# Fitting a minibinder to an N-acetyltransferase

A tyrosine sits on a strand of this N-acetyltransferase from Paenibacillaceae, offering both an aromatic face and a hydroxyl group. A 93-residue minibinder lays its third and fourth helices across the surrounding surface.

Target sequence: MILYKSDETPSLEEVIALYNKAGLRRPDDERRMNLMLKHANVKISAWHNGKLVGFLRAFTDYCFDCYLNDLAVDPEYQGRGIGKAMVAHLKEQLEKDTLVFLISAPESKPFYKKIGFSHFTDIEDTWRQMIE

Starting binder: SSPPTDEFSDALTALEAIDVDDPRVDAIVDRIVDEGAKLLAEVAATGDTRHLPAFGQRLVSLVRRYKAPGDVFAMVALAAVLGSILRTLHDAE

A model of the two together, with the target as the first chain:
Amino acid sequence: MILYKSDETPSLEEVIALYNKAGLRRPDDERRMNLMLKHANVKISAWHNGKLVGFLRAFTDYCFDCYLNDLAVDPEYQGRGIGKAMVAHLKEQLEKDTLVFLISAPESKPFYKKIGFSHFTDIEDTWRQMIE
Amino acid sequence: SSPPTDEFSDALTALEAIDVDDPRVDAIVDRIVDEGAKLLAEVAATGDTRHLPAFGQRLVSLVRRYKAPGDVFAMVALAAVLGSILRTLHDAE
Repeated sequence: MILYKSDETPSLEEVIALYNKAGLRRPDDERRMNLMLKHANVKISAWHNGKLVGFLRAFTDYCFDCYLNDLAVDPEYQGRGIGKAMVAHLKEQLEKDTLVFLISAPESKPFYKKIGFSHFTDIEDTWRQMIE
Repeated sequence: SSPPTDEFSDALTALEAIDVDDPRVDAIVDRIVDEGAKLLAEVAATGDTRHLPAFGQRLVSLVRRYKAPGDVFAMVALAAVLGSILRTLHDAE
């Protein structure tokens, strides 16, 4: 059973471990990583038996725009809908007509298409979904 | 004064020309935000979105550049301008 949380920040060590497993490259600078976690105003985590298996980080005003900055899922837990569920939890916090947008890594393009994001034709790696 | 497209392009060029740790970054990012607002007001008045995809692409590159070193202020501000451009393009479709 996967437990989703939106009210707390995982430890820096847990996030780093997840990012390394998921192949998200961020600076190894602990100070900058702490600032990154502190200043994101949406953080959604997924847990299995006390282990962090998914993490979503976003910046939003909740009513106009939402920048989905990071989405990581432990590779051993992929294919179970965890990424889609975290995005659903993000969208639940957003008002109708909020534009969710992101800049994808090349390997994550099939995922965002599968969960309903549309690609901007004239802007590389950029995806969007309007909240209904 | 110069057209909003030229002023916004010049502000982007100024940021593209300096290192991510340059002390001028915050001032240039503020200029990008201000000129972006003027650009989008002009687009709203004219309906002319022809320059927005190219500006969007430059902003994608800048957001990526400031995400890596962890400059949260610059990255968030640039992403907000990008978001406004993307919304304008989305609404025009």

All structures and binding outcomes here are computed by a model, with nothing measured. Each trial makes two substitutions in the binder and is compared with the reference, the best design so far.

## Helix 3 and the neighboring face of helix 4

What do Val63Phe and Ala68Phe do? Val63 rests against the target's Tyr67 and Ile103, while Ala68 grazes its Pro27.

Prediction: binding is less likely. Phe63 keeps the same partners and Phe68 reaches the target's Arg25 and Arg26, but the binder's Arg64 and Lys67 lose contacts. The rings may displace their neighbors.

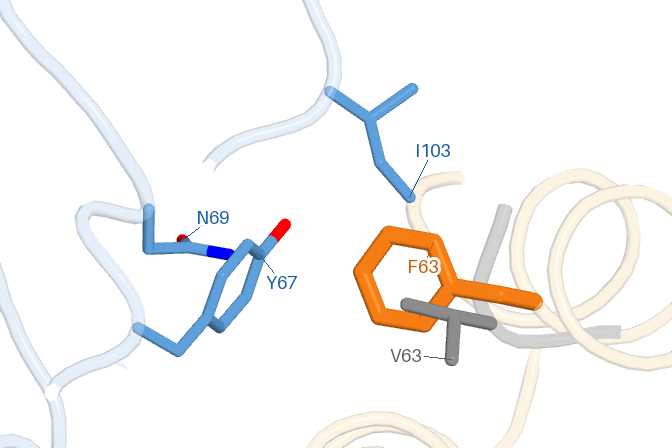
Val63Phe, with the old side chain gray, the new one orange and the target's Tyr67, Asn69 and Ile103 blue. Each close-up shows one of several predicted models, with close polar atoms joined by dashes; a bond that most other predictions lack is treated as absent in the text.

How about Arg64Tyr with Gly83Asp? Arg64 lies against the target's Ile103, hydrogen-bonds to its Ser104 backbone and forms a salt bridge with its Asp125. Gly83 skims the target's Asp65, Leu99 and Phe101.

Prediction: the design is much less likely to bind. The model cannot place it reliably. Losing the salt bridge could be responsible, as could putting an acid near the target's Asp65.

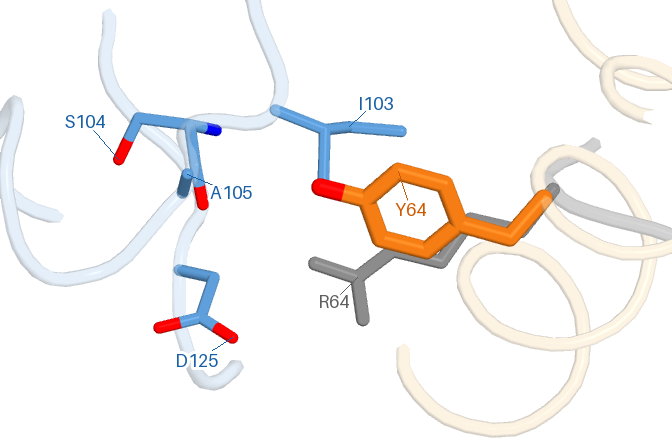
Arg64Tyr beside the target's Ile103, Ser104 and Asp125.

What happens with Val60Tyr and Gly83Ser? Val60 touches the target's Ile103, and Gly83 lies just off its surface.

Prediction: binding becomes far less likely, and no dependable arrangement emerges. Both substitutions add bulk, so crowding at either position is plausible.

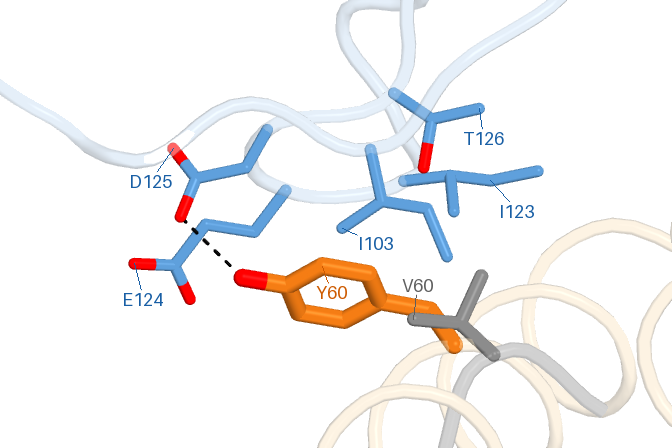
Val60Tyr near the target's Ile103, Ile123 and Thr126.

Where do Lys67Leu and Leu86Trp lead? Lys67 hydrogen-bonds to the target's Asn69 and pairs with its Asp70, despite the like charge of its Arg26 nearby. Leu86 nestles against the target's Phe101, Phe120 and Thr126.

Prediction: this design, too, is much less likely to bind, and its position is uncertain. Leucine cannot make lysine's polar bonds, and tryptophan may be too large.

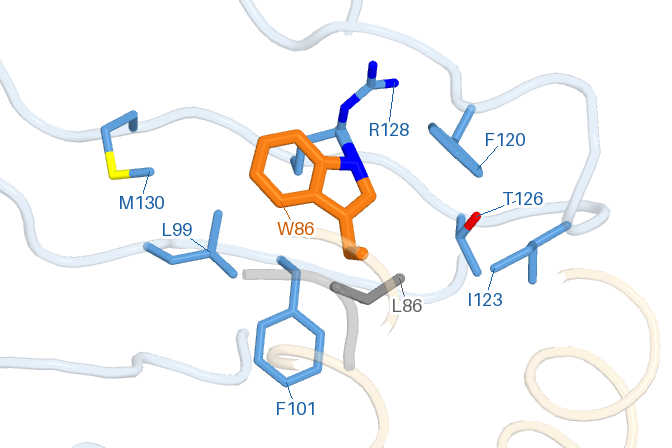
Leu86Trp among the target's Phe101, Phe120 and Thr126.

## The central strands

What comes of Met75Glu and Ala80Pro? Met75 leans on the target's Phe59 and Tyr67, while Ala80 has no consistent partner.

Prediction: the model finds binding more likely, and this design becomes the reference. Glu75 stays against the target's Tyr67 and hydrogen-bonds to it and to Asn69, while Pro80 brushes the target's Asp65. The binder's Val63 loses Tyr67, and its Lys67 retains only the backbone bond to Asn69. A carboxylate seems well suited to these polar groups, though the proline may contribute.

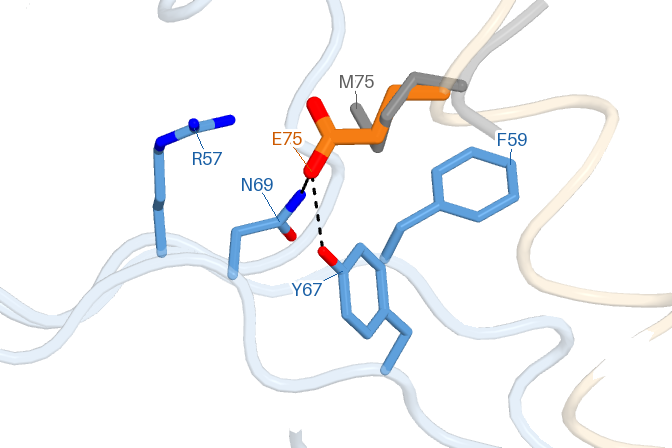
Met75Glu with the target's Phe59, Tyr67 and Asn69.

How do Val63Ile and Gly83Arg fare? Val63 now touches only the target's Ile103, and Gly83 still skims its Asp65.

Prediction: the pair is less likely to bind. Ile63 keeps its contact, and Arg83 meets the target's Phe101 and forms a salt bridge with its Asp65. However, the binder's Leu86 and Arg87 each lose a partner, suggesting that the long side chain disturbs helix 4.

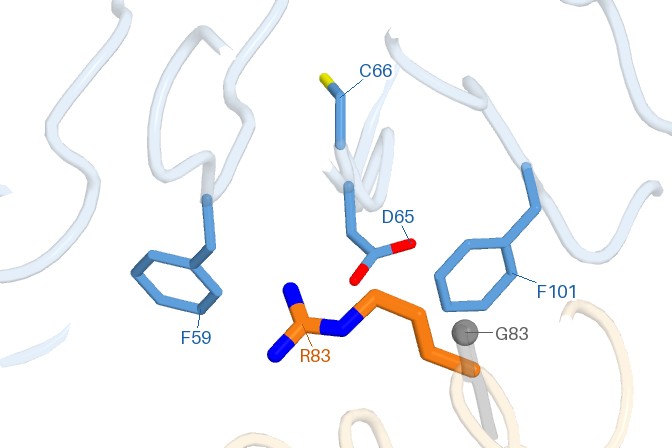
Gly83Arg near the target's Asp65 and Phe101.

## The two ends of helix 4

What about Ser61Asp and Pro69His? Ser61 has no regular target contact. Pro69, just before helix 4, uses its backbone to hydrogen-bond to the target's Arg32.

Prediction: binding is more likely, so both substitutions join the reference. His69 keeps the backbone bond and adds side-chain contact with Arg32, including a hydrogen bond, though these additions come and go in later models. Asp61 finds no partner, and the reason for the gain is uncertain.

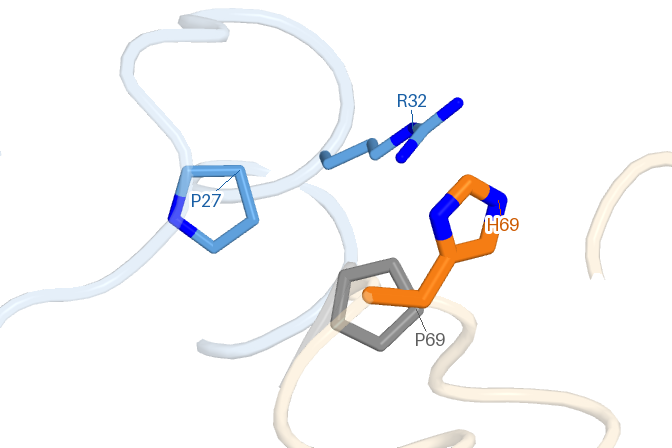
Pro69His beside the target's Pro27 and Arg32.

What follows from Val76Ile and Arg87His? Val76 sits against the target's Phe59. Arg87 bonds to the backbones of the target's Phe64 and Asp97, touches its Leu99 and forms a salt bridge with its Asp65.

Prediction: the design is more likely to bind and takes over as the reference. Ile76 stays on Phe59. His87 hydrogen-bonds to Asp65 and the Phe64 backbone, and lies against Leu99 and the target's Met130. A compact polar ring may suit this mixed surface, although the isoleucine could share the credit.

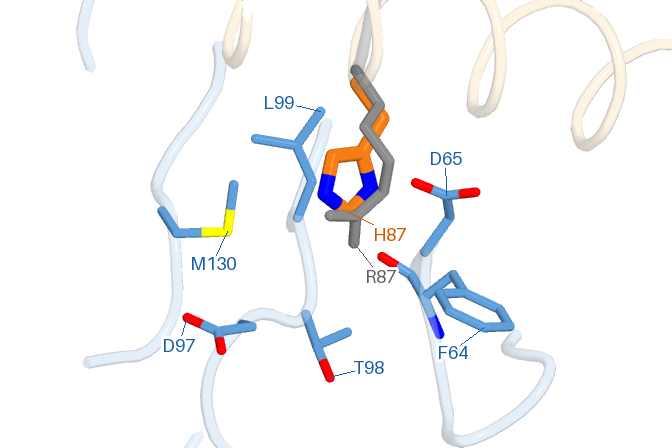
Arg87His among the target's Phe64, Asp65, Leu99 and Met130.

## The target's loops and helix

What is the effect of Gln57Met and Lys67Met? Gln57 touches the target's Ile123 and Glu124, bonding to the latter's backbone. Lys67 still holds the target's Asp70 and Asn69 backbone.

Prediction: by the model, binding is less likely. Met57 preserves the packing and Met67 rests on the target's Arg26, but the polar bonds disappear. They probably outweigh any relief from charge repulsion.

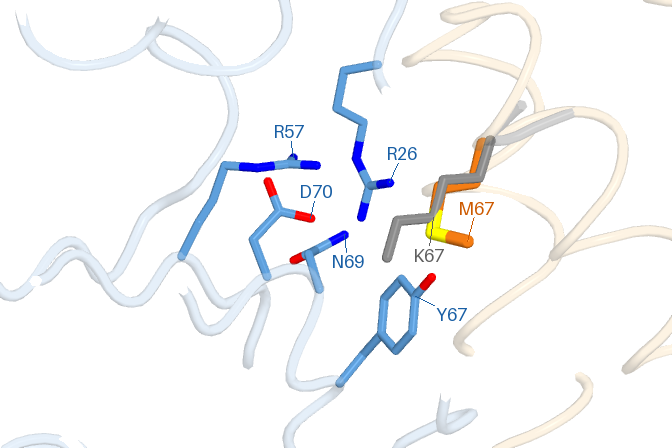
Lys67Met near the target's Arg26, Asn69 and Asp70.

How does the binder respond to Phe73Trp and Ala79Thr? Phe73 lies against the target's Leu35 and His39, and Ala79 against its Tyr67.

Prediction: it is less likely to bind. Trp73 keeps His39 but loses Leu35, while Thr79 remains on Tyr67. Either larger residue may fit awkwardly, but the contacts do not settle which.

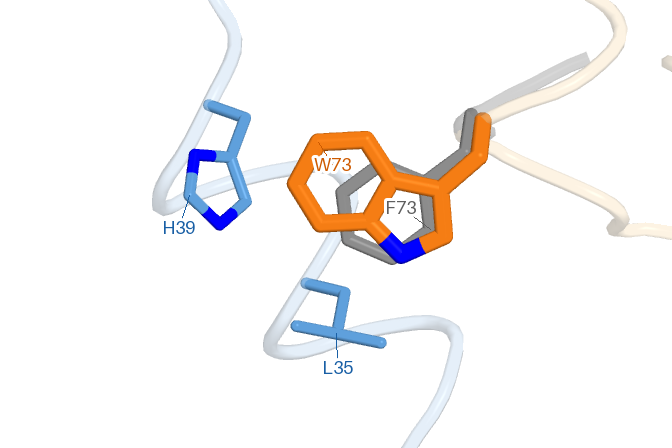
Phe73Trp beside the target's Leu35 and His39.

## Around the target's Phe101 and Phe59

What do Pro53Lys and Gly83Gln change? Pro53 touches the target's Asp122, and Gly83 hovers near its Asp65 and Phe101.

Prediction: the likelihood of binding falls. Lys53 touches Asp122 without forming a salt bridge. Gln83 bonds to Asp65 and reaches Phe101, but the binder's His87 and Gln57 lose their bonds to the target backbone, perhaps because the helices shift.

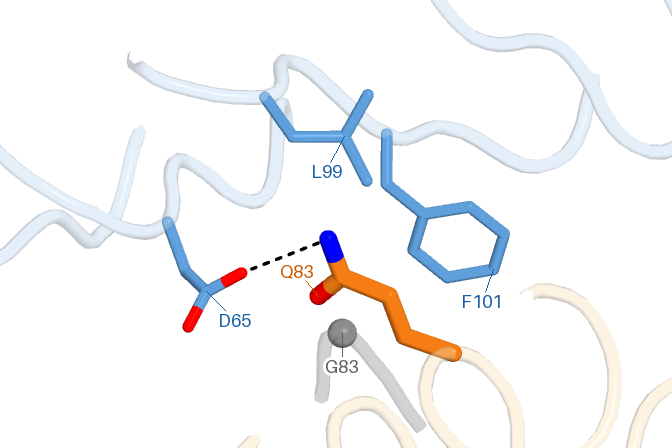
Gly83Gln with the target's Asp65, Leu99 and Phe101.

And Gly83His with Leu89Tyr? Gly83 makes only glancing contact, as does Leu89 with the target's Phe120 and Ile123.

Prediction: binding is far less likely. His83 presses on the target's Leu99 and Phe101, and Tyr89 bonds to its Asp122. Meanwhile, the binder's Gln57 loses the target's Glu124, and Phe73 loses the target's Leu35. The added bulk may unseat the binder.

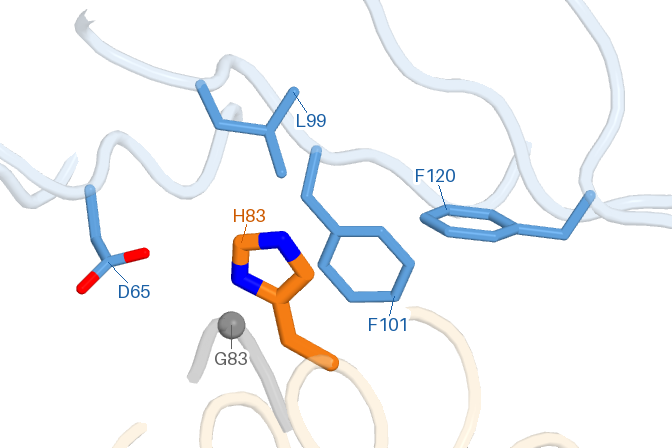
Gly83His near the target's Asp65, Leu99 and Phe101.

What about Phe73Glu together with Ile76Val? Phe73 covers the target's Leu35 and His39, and Ile76 meets its Phe59.

Prediction: the design is about as likely to bind as the reference, which stays in place. Glu73 only grazes His39, while the restored Val76 touches both His39 and Phe59. Neither the ring nor the extra methyl group appears essential, though opposing effects could cancel.

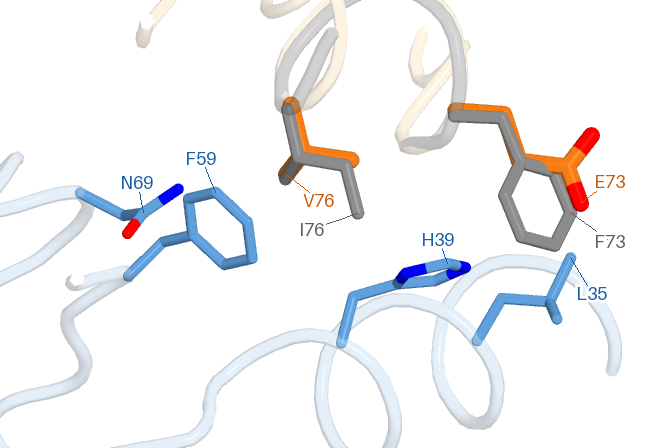
Ile76Val and Phe73Glu by the target's Leu35, His39 and Phe59.

Where do Glu75Asp and Leu86Asp leave the design? Glu75 bonds to the target's Tyr67 and Asn69, and Leu86 occupies the patch around its Phe101 and Phe120.

Prediction: it is much less likely to bind. Asp75 keeps the hydrogen bonds. Asp86 gains a salt bridge with the target's Arg128 but leaves its Phe101 and Thr126. Placing a charge on this hydrophobic patch is the likelier cost, although the shorter reach of Asp75 may matter.

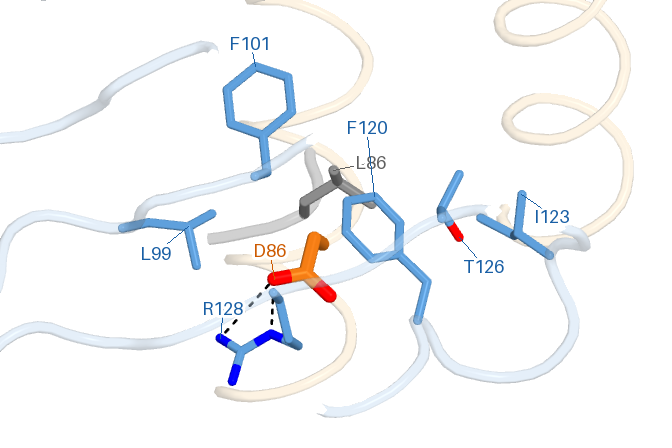
Leu86Asp among the target's Phe101, Phe120 and Arg128.

## The target's Leu99 and Ile103

How do His87Trp and Asp91Val compare? His87 bonds to the target's Asp65 and Phe64 backbone, and Asp91 brushes its Met130.

Prediction: the model rates this pair less likely to bind. Trp87 retains only the target's Leu99, and Val91 has no lasting contact. The missing histidine hydrogen bonds are a plausible cause.

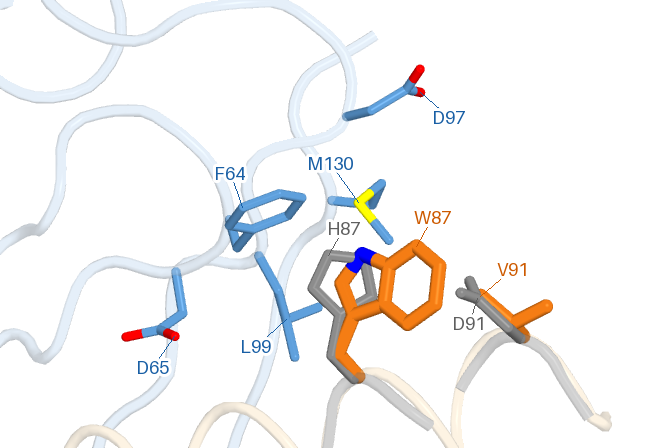
His87Trp and Asp91Val near the target's Phe64, Asp65, Leu99 and Met130.

What results from Val60Ala and Leu82Val? Val60 sits on the target's Ile103, and Leu82 on its Phe101.

Prediction: binding becomes much less likely. Both smaller residues keep their partners, but the binder's Leu86 loses the target's Thr126, and His90 loses the target's Leu99. The shorter side chains probably leave the hydrophobic center underfilled.

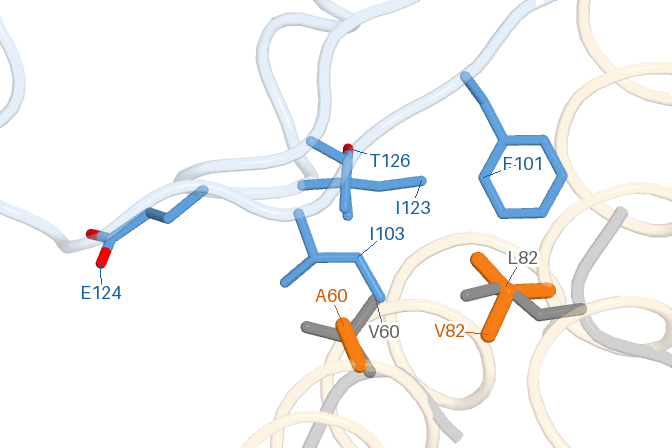
Val60Ala and Leu82Val facing the target's Phe101 and Ile103.

What happens with Arg64Asn and His69Ser? Arg64 engages the target's Ile103, Ser104 and Asp125, while the His69 backbone bonds to its Arg32.

Prediction: the design is less likely to bind. Ser69 preserves the backbone bond, but Asn64 keeps only Ile103. Losing arginine's charge and reach is the more apparent explanation.

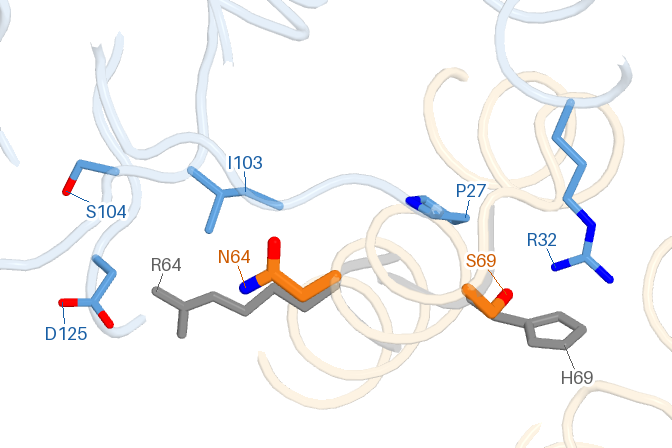
Arg64Asn and His69Ser with the target's Arg32, Ile103, Ser104 and Asp125.

## What this target wants

The best design carries Ser61Asp, Pro69His, Met75Glu, Val76Ile, Ala80Pro and Arg87His. By the model, it is far more likely to bind than the starting design, and its interface is predicted with confidence.

Final binder: SSPPTDEFSDALTALEAIDVDDPRVDAIVDRIVDEGAKLLAEVAATGDTRHLPAFGQRLVDLVRRYKAHGDVFAEIALAPVLGSILHTLHDAE

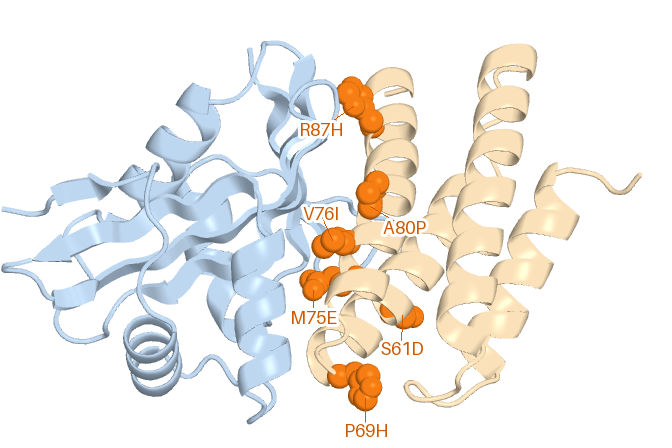
The final complex, with the target pale blue, the binder pale orange and side chains that differ from the start as orange spheres.

Because substitutions come in pairs, each position's role is an inference. The predictions favor medium-sized hydrophobic residues at the center: the binder's Val60 and Val63 on the target's Ile103, and Leu82 and Leu86 on its Phe101.

Around them, the model prefers matched polar groups. The binder's Glu75 serves the target's Tyr67 and Asn69, and His87 serves its Asp65 and Phe64 backbone. Positive charges at binder positions 64 and 67 meet the target's Asp125 and Asp70, while the binder's Gln57 bonds to the target's Glu124 backbone. Binder positions 73 and 76 appear more forgiving.

The predictions argue against enlarging or shrinking the central hydrophobic residues, placing a charge at binder position 86, or trading polar bonds for nonpolar contact. They also favor keeping the binder's Gly83: every design that replaces it is predicted less likely to bind, even when the new side chain gains contacts.